Engineer: The target is a Cro/C1-type HTH DNA-binding domain-containing protein from an unclassified Arthrobacter, possibly just one domain of it.

Target sequence: MNKEPAQADNSADVEIADRIMHAMIVKGVNLKALSAETDISYSTLRRSLHQTRDDRRSFSIQELCRIAGALNTPASTLLPDDMAVRSAA

Starting nanobody, numbered sequentially: EVQLVESGGGVVQPGGSLRLSCVASRILVSEAVMAWYRQTPGNQRDWLATITASGTLFYADSVKGRFTVSRDNAKNTVYLQMNSLRPEDTALYYCRDFLRDYWGQGTLVTVSS

This is the structural model for those sequences.
Amino acid sequence: MNKEPAQADNSADVEIADRIMHAMIVKGVNLKALSAETDISYSTLRRSLHQTRDDRRSFSIQELCRIAGALNTPASTLLPDDMAVRSAA
Amino acid sequence: EVQLVESGGGVVQPGGSLRLSCVASRILVSEAVMAWYRQTPGNQRDWLATITASGTLFYADSVKGRFTVSRDNAKNTVYLQMNSLRPEDTALYYCRDFLRDYWGQGTLVTVSS
């Protein structure tokens, strides 16, 4: 709603990363804190949140649940709307 | 090490406009998650706006519709266009490379009649 159209490629992974980063910013959680709370390594998180085509990596469902827990938000808020409906979070 | 330098602050009357710049070195803003914050004395820094590497834009409710974040990749610069300024927008404004957790030194904006 509040952005210009993005290029059509693997946009679900990009939107998930964008939503995670937005939630981190709003809640004041940096990457070091997220790593500590999720038990996902700092380098893995940084690589998964990196948005260039060469560095894209999908989060697993387990990783998304850990991230949602660390950010105190339902996991569905981290998913694109079509995936969130499917997840019934 | 990343360096971020904000500029464009100054004194403006209510209802006026300013454009802030954040010039980055040793990173590409096109590949970074860049955010703007502001701080008044005695308060924590408030998040205002974000532009992600993919170009997705996020705004705090307090500035939505008045502030616009953008970037010029050729100049490695992120901008904050501030319109309809109010005295409550008076603050020190910072840009931040979110994933690397680097901050600029800030640029002062004063809105007074």
């Amino acid at each position: 709603m509040n952005k210009e159209p993005a290029q059509a490629d693997n946009s679900a992974d990009v939107e998930i990363a964008d939503r995670i980063m937005h939630a981190m910013i709003v809640k004041g959680v940096n990457l070091k804190a997220l790593s500590a709370e999720t038990d996902i390594s700092y380098s893995t998180l940084r690589r998964s949140l990196h948005q260039t085509r060469d560095d894209r990596r999908s989060f697993s469902i387990q990783e998304l649940c850990r991230i949602a827990g660390a950010l105190n938000t339902p996991a569905s808020t981290l998913l694109p709307d079509d995936m969130a409906v499917r997840s019934a979070a | 090490e990343v360096q971020l330098v904000e500029s464009g602050g100054g004194v403006v009357q209510p209802g006026g406009s300013l454009r802030l710049s954040c010039v980055a070195s040793r990173i590409l803003v096109s590949e970074a998650v860049m955010a703007w914050y502001r701080q008044t004395p005695g308060n924590q820094r408030d998040w205002l706006a974000t532009i992600t590497a993919s170009g997705t834009l996020f705004y705090a409710d307090s500035v939505k519709g008045r502030f616009t974040v953008s970037r010029d990749n050729a100049k490695n610069t992120v901008y904050l266009q501030m319109n309809s300024l109010r005295p409550e927008d008076t603050a020190l404004y910072y840009c931040r490379d979110f994933l690397r957790d680097y901050w600029g030194q800030g640029t002062l904006v004063t809105v007074s009649s």

Analyst: Every structure and binding effect here is computed, not measured.

Engineer: The first mutant is V33P/F58L. In the nanobody, V33 in CDR1 rests on target M21, and F58 in CDR2 lies against target D18 and H22. How does it fare?

Analyst: It ranks worse than the start. P33 still meets M21, but L58 only grazes D18, and binder T52 loses its hydrogen bond to D18. Weaker coverage of this helix may contribute.

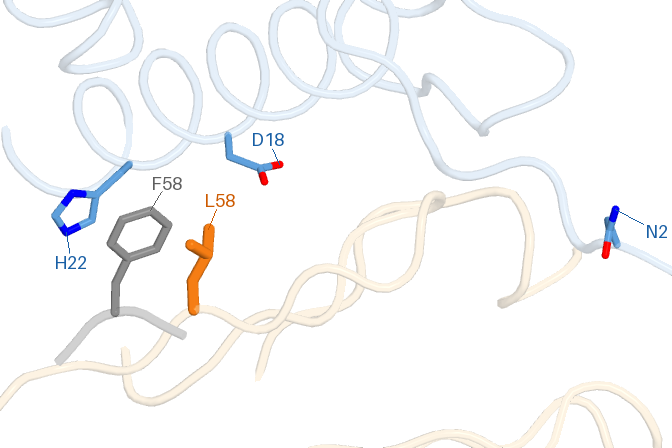
F58L beside target D18 and H22, with the old side chain gray, the new orange and target residues blue. The close-ups each come from a single predicted structure, whose polar contacts are dashed; the description keeps to bonds found in a majority of the models.

Engineer: What about S54L/F98W? S54 hydrogen-bonds to target D18 and Q51, while F98 in CDR3 touches target M24 and I25.

Analyst: The ranking hardly moves. L54 packs against target V14 and Q51, and W98 adds M21, but binder positions 52 and 54 lose their bonds to D18. Nonpolar gains may offset polar losses.

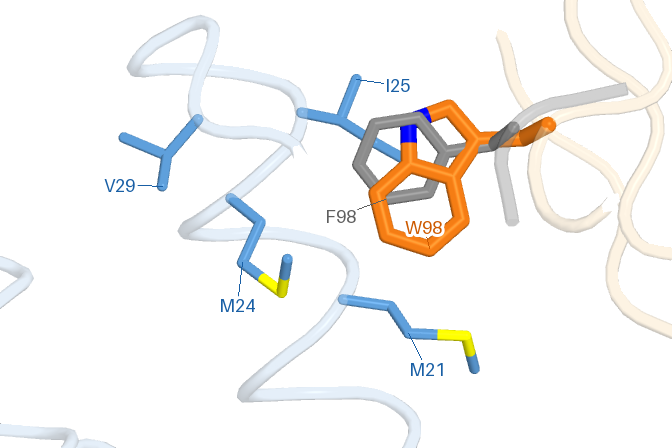
F98W near target M21, M24 and I25.

Engineer: And T50I/F58A? T50 in CDR2 sits on target I25, and F58 covers D18 and H22.

Analyst: This is a better predicted binder and becomes the current lead. I50 stays on I25, while A58 has no lasting contact. Binder F98 gains target M21 and L99 gains target R46 and L49, though two bonds to D18 disappear. Isoleucine plausibly suits the greasy I25 better than threonine, but neither change is isolated.

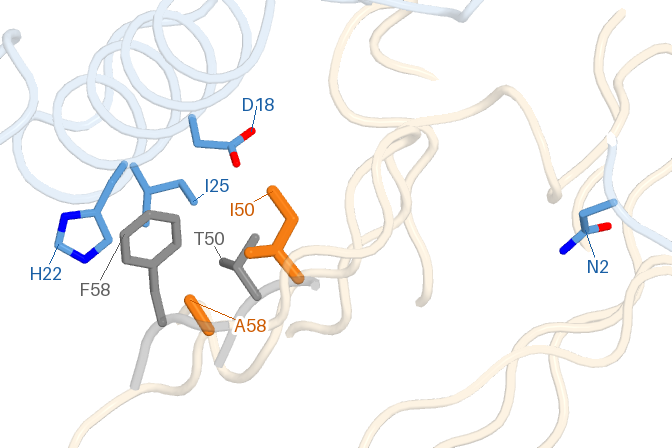
T50I/F58A with target D18, H22 and I25.

Engineer: Next is E31L/I50T. The backbone of E31 in CDR1 bonds to target H50, and I50 touches target I25.

Analyst: It ranks far worse. L31 keeps the backbone bond and adds target T52, and T50 still meets I25, but binder F98 loses M21. Those modest shifts don't explain such a drop.

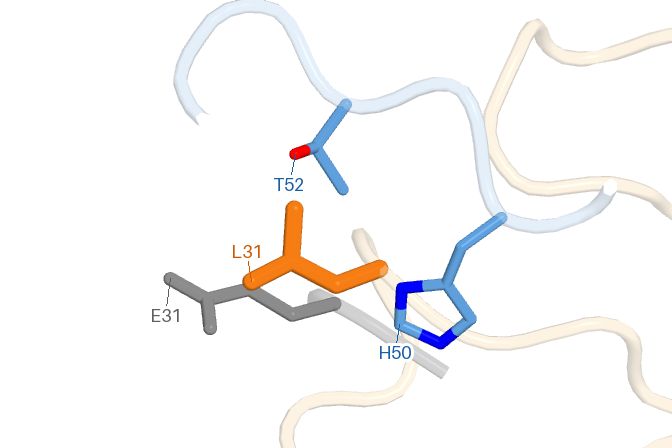
E31L beside target H50 and T52.

Engineer: What happens with L99S/D101N in CDR3? L99 nestles among target L31, R46, L49 and H50, its backbone bonded to Y42. D101 just brushes target N30.

Analyst: Predicted binding is far poorer, and no reliable docking position emerges. Small, polar serine probably cannot fill leucine's partly hydrophobic site, although the lost charge at 101 could also matter.

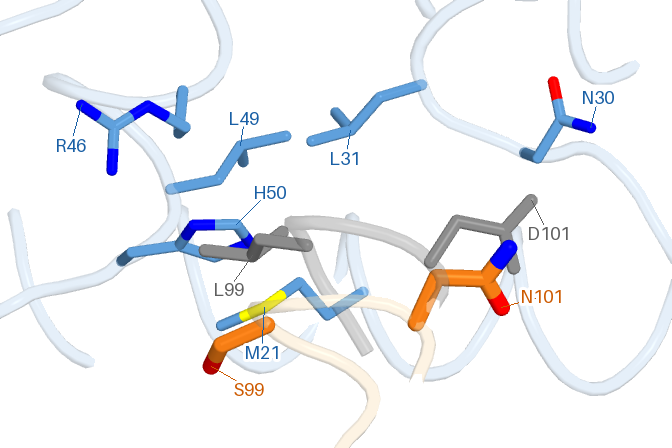
L99S/D101N with target N30, L31, R46, L49 and H50.

Engineer: How about V33Y/T52A? V33 contacts target M21, and binder T52 in CDR2 lightly touches D18 and M21.

Analyst: That mutant ranks worse. Y33 spans D18 and M21, and A52 skims D18. Despite gains elsewhere, binder L99 loses target Y42 and R46, so the bulky tyrosine may be shifting CDR3.

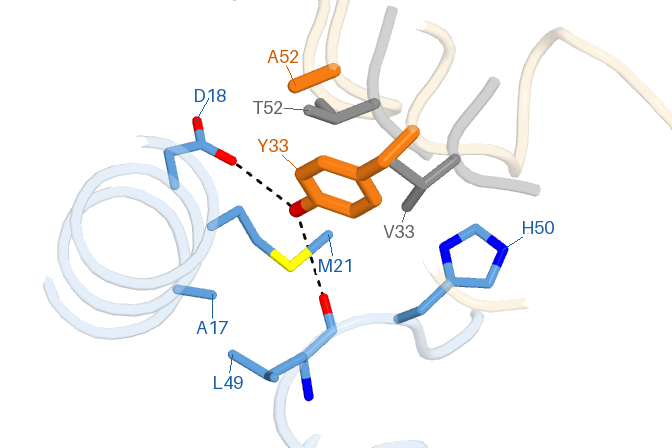
V33Y/T52A near target D18 and M21.

Engineer: Then I50T/R100L? I50 rests on target I25, and R100 in CDR3 grazes target Y42 and R46.

Analyst: It is a much poorer predicted binder. T50 retains I25 and L100 packs against R46, but binder L99 loses target L31 and R46. Removing a positive charge near R46 sounds helpful, yet any benefit seems outweighed.

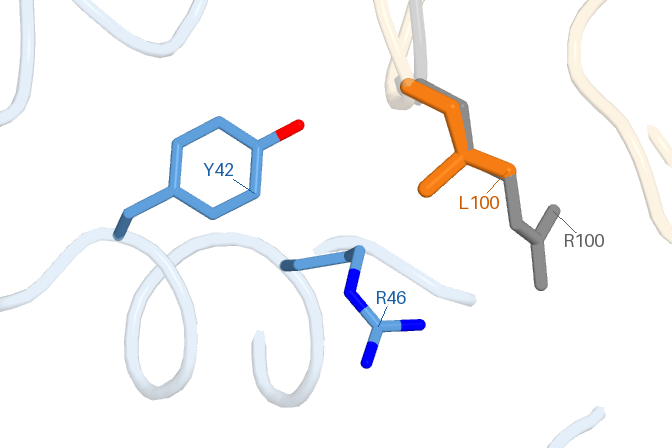
R100L beside target Y42 and R46.

Engineer: And A32S/I50T? A32 in CDR1 just reaches target H50, while I50 meets I25.

Analyst: It ranks worse. S32 makes no persistent contact, T50 stays on I25, and binder L99 loses target L31, R46 and H50. All three mutants restoring T50 fall behind, which suggests isoleucine matters, though each carries another change.

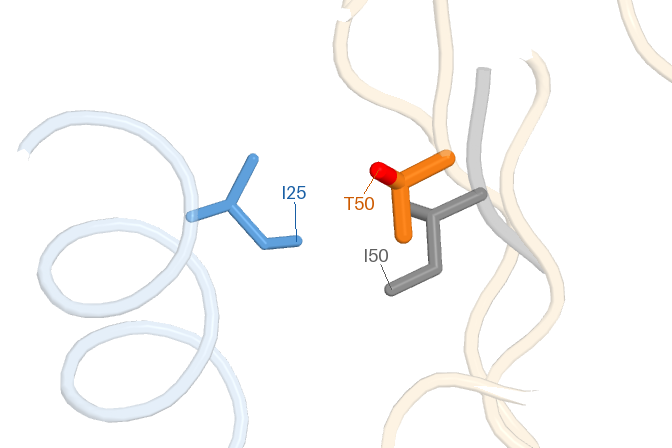
I50T against target I25.

Engineer: What does V33T/A58P do? V33 lies on target M21, and A58 has no regular partner.

Analyst: It ranks better and takes over as the current lead. T33 keeps M21, while P58 touches target H22 and bonds to it through its backbone. Framework Y37 and W47 gain target I25 and V26 respectively, and binder T52 replaces T56 in bonding to D18. Broader contact with this helix may explain the gain, but the credit can't be divided.

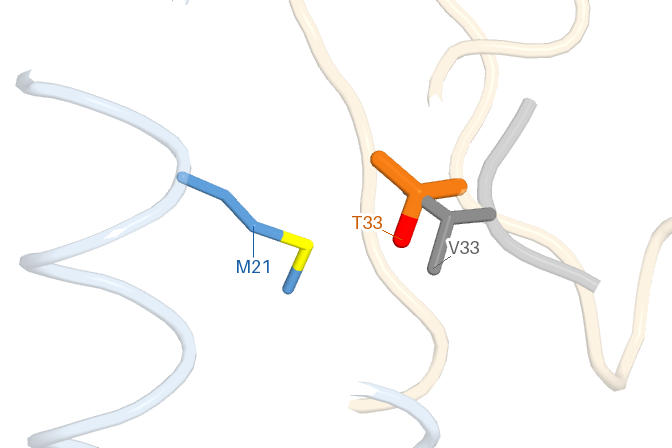
V33T against target M21.

Engineer: Now P58F alone, replacing that proline on target H22?

Analyst: Predicted binding improves, making this the current lead. F58 covers both D18 and H22, binder W47 and I50 also reach H22, and T56 bonds to D18 again. The broad aromatic ring probably covers the histidine better than proline does.

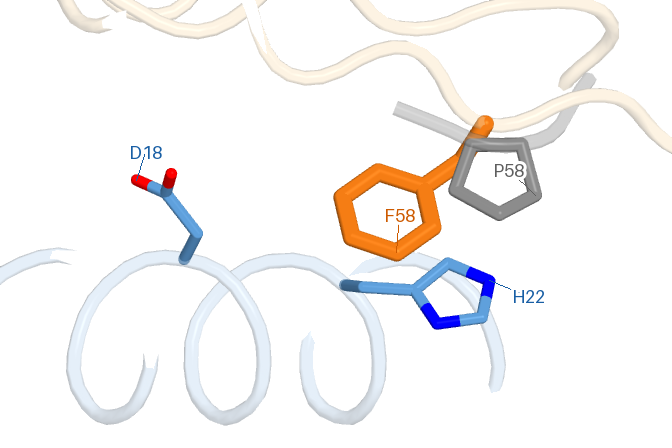
P58F beside target D18 and H22.

Engineer: What of E31V/D101T? E31 has its backbone bond to target H50, and D101 is only marginally in contact with N30.

Analyst: The mutant ranks far worse. V31 loses the bond and only skims target H50 and T52, while T101 has no consistent partner. Two negative charges go, which might matter near the target's arginines, but the contacts leave the size of the drop unexplained.

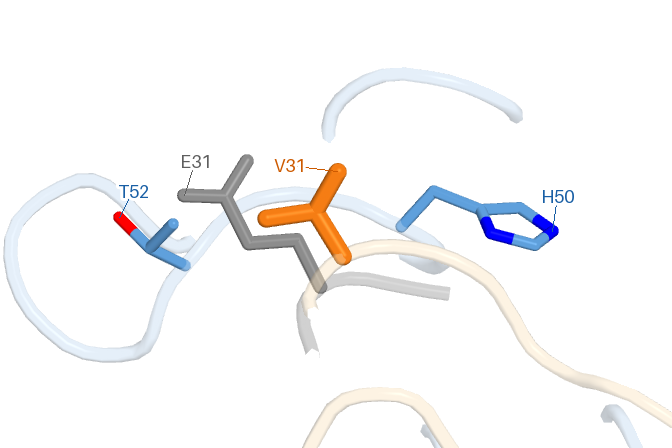
E31V near target H50 and T52.

Engineer: And R100N? R100 holds its positive charge close to target R46.

Analyst: It ranks about the same. N100 hydrogen-bonds to R46, as does the backbone of binder L99. The chemistry looks friendlier, so the original repulsion probably costs little.

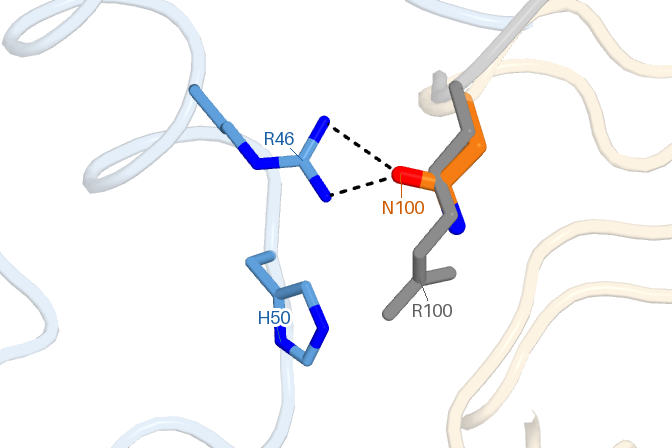
R100N near target R46 and H50.

Engineer: How does F98L compare? F98 lies across target M21, M24 and I25.

Analyst: Predicted binding is essentially unchanged. L98 keeps M21 and I25 but loses M24, and binder D101 bonds to target N30. A smaller hydrophobic side chain apparently suffices.

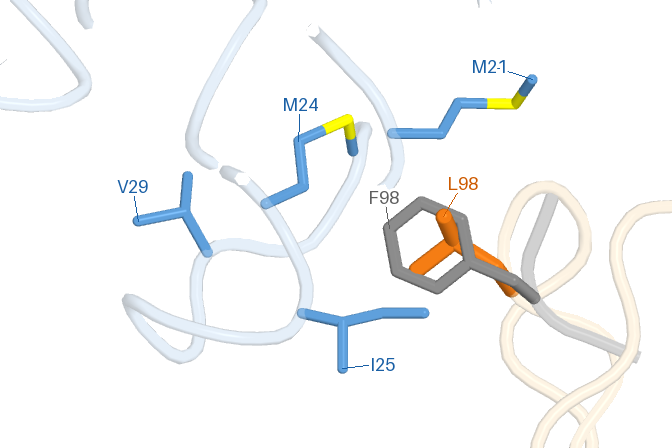
F98L with target M21, M24 and I25.

Engineer: What about E31K, reversing the charge of the residue whose backbone bonds to target H50?

Analyst: It ranks level with the current lead. K31 loses that bond and just brushes target H50 and T52. Neither the bond nor the negative charge seems essential, which casts some suspicion on D101T, or valine itself, in the earlier pair.

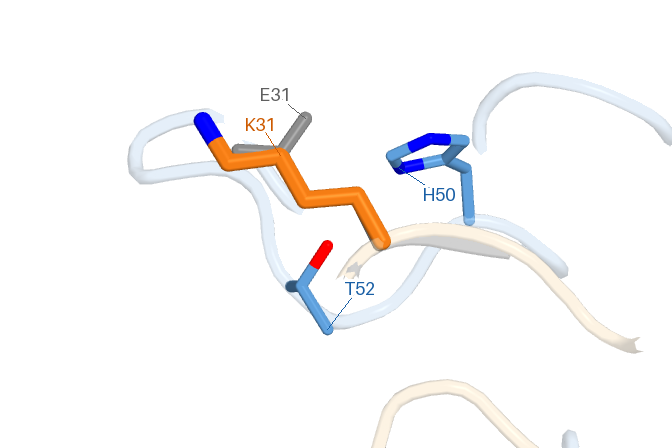
E31K near target H50 and T52.

Engineer: Next, T52Y/F58G. Binder T52 touches and hydrogen-bonds to target D18, and F58 covers D18 and H22.

Analyst: This one ranks far worse. Y52 packs against D18 and M21 without the bond, and G58 makes no stable contact. Binder W47 loses target V26, and I50 loses H22. Giving up both the small hydrogen-bond donor and the ring at 58 likely loosens the hold on this helix.

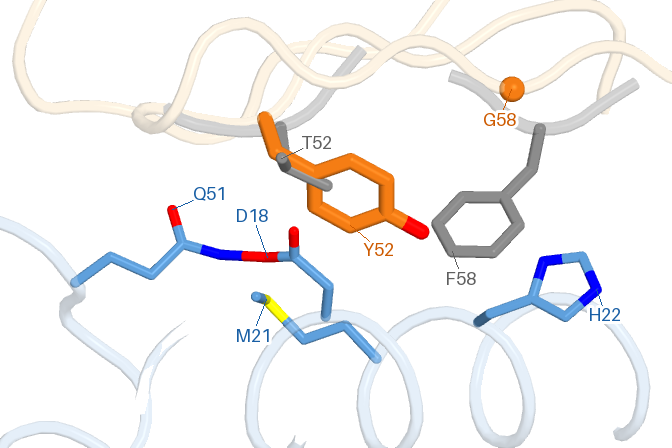
T52Y/F58G with target D18, M21 and H22.

Engineer: And A53P/S54Y in CDR2? A53 has no steady partner, while S54 bonds to target D18.

Analyst: It is a poorer predicted binder. P53 stays out of contact. Y54 gives up D18, but touches target V14 and Q51 and bonds to R56 and the Q51 backbone. Since L54 lost the D18 bond in a mutant that held level, strain from proline or tyrosine's bulk may be involved.

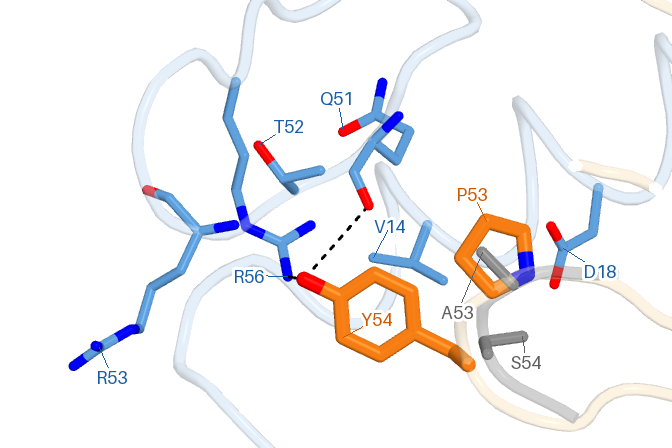
A53P/S54Y near target V14, D18, Q51 and R56.

Engineer: What about F98L/L99M? F98 contacts target M21, M24 and I25, and L99 contacts target M21, L31, L49 and H50.

Analyst: There is no real difference in rank. L98 again drops M24, and M99 trades H50 for R46 while keeping the rest. Methionine seems to preserve the hydrophobic filling.

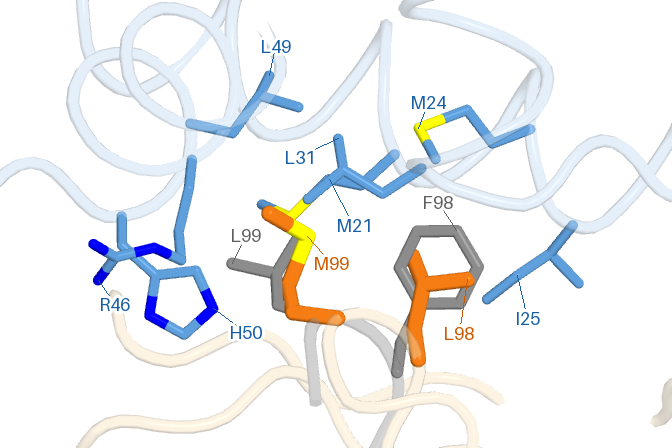
F98L/L99M with target M21, I25, L31, R46 and L49.

Engineer: And T52S, where the binder's threonine touches and bonds to target D18?

Analyst: It ranks much the same. S52 keeps the bond but loses the packing, suggesting that threonine's methyl group adds little.

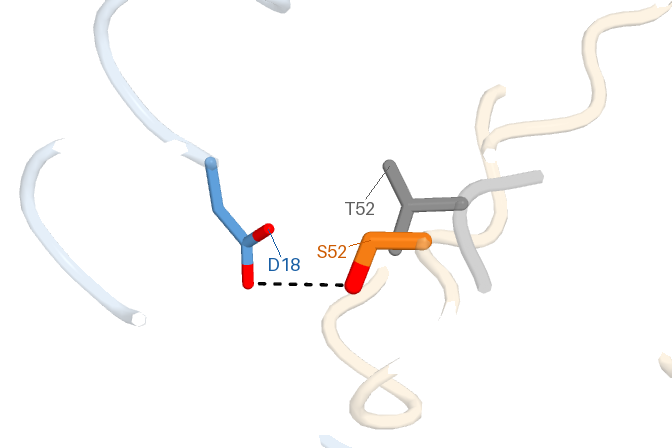
T52S beside target D18.

Engineer: Which design is best overall?

Analyst: The current lead after P58F, which differs from the start only by V33T/T50I. It is a far better predicted binder, with a confidently modelled interface.

Final sequence: EVQLVESGGGVVQPGGSLRLSCVASRILVSEATMAWYRQTPGNQRDWLAIITASGTLFYADSVKGRFTVSRDNAKNTVYLQMNSLRPEDTALYYCRDFLRDYWGQGTLVTVSS

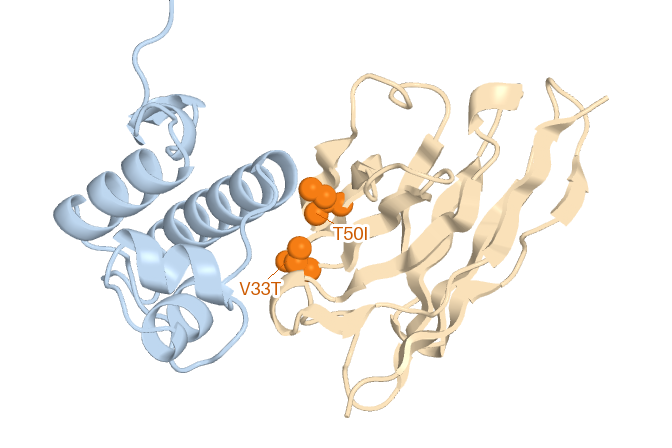
The final complex, target pale blue and binder pale orange, with side chains that differ from the start as orange spheres.

Engineer: So what does this target want from a binder?

Analyst: The predictions favor covering its helical face from D18 to V26. Binder W47, I50 and F58 gather around target H22 and I25, with phenylalanine preferred to proline at 58, and compact T33 rests on M21. Small hydroxyl side chains at binder 52, 54 and 56 bond to target D18, with serine or threonine serving at 52.

In CDR3, the predictions favor hydrophobic residues: phenylalanine or leucine at 98 for target M21 and I25, and leucine or methionine at 99 for target L31 and L49. Binder 31 tolerates lysine, and 100 tolerates asparagine.

They disfavor mutants with threonine at 50, serine at 99, glycine at 58, proline or tyrosine at 33, tyrosine at 52 or 54, leucine or valine at 31, or D101 replaced. All those warnings come from paired changes, so individual blame remains uncertain.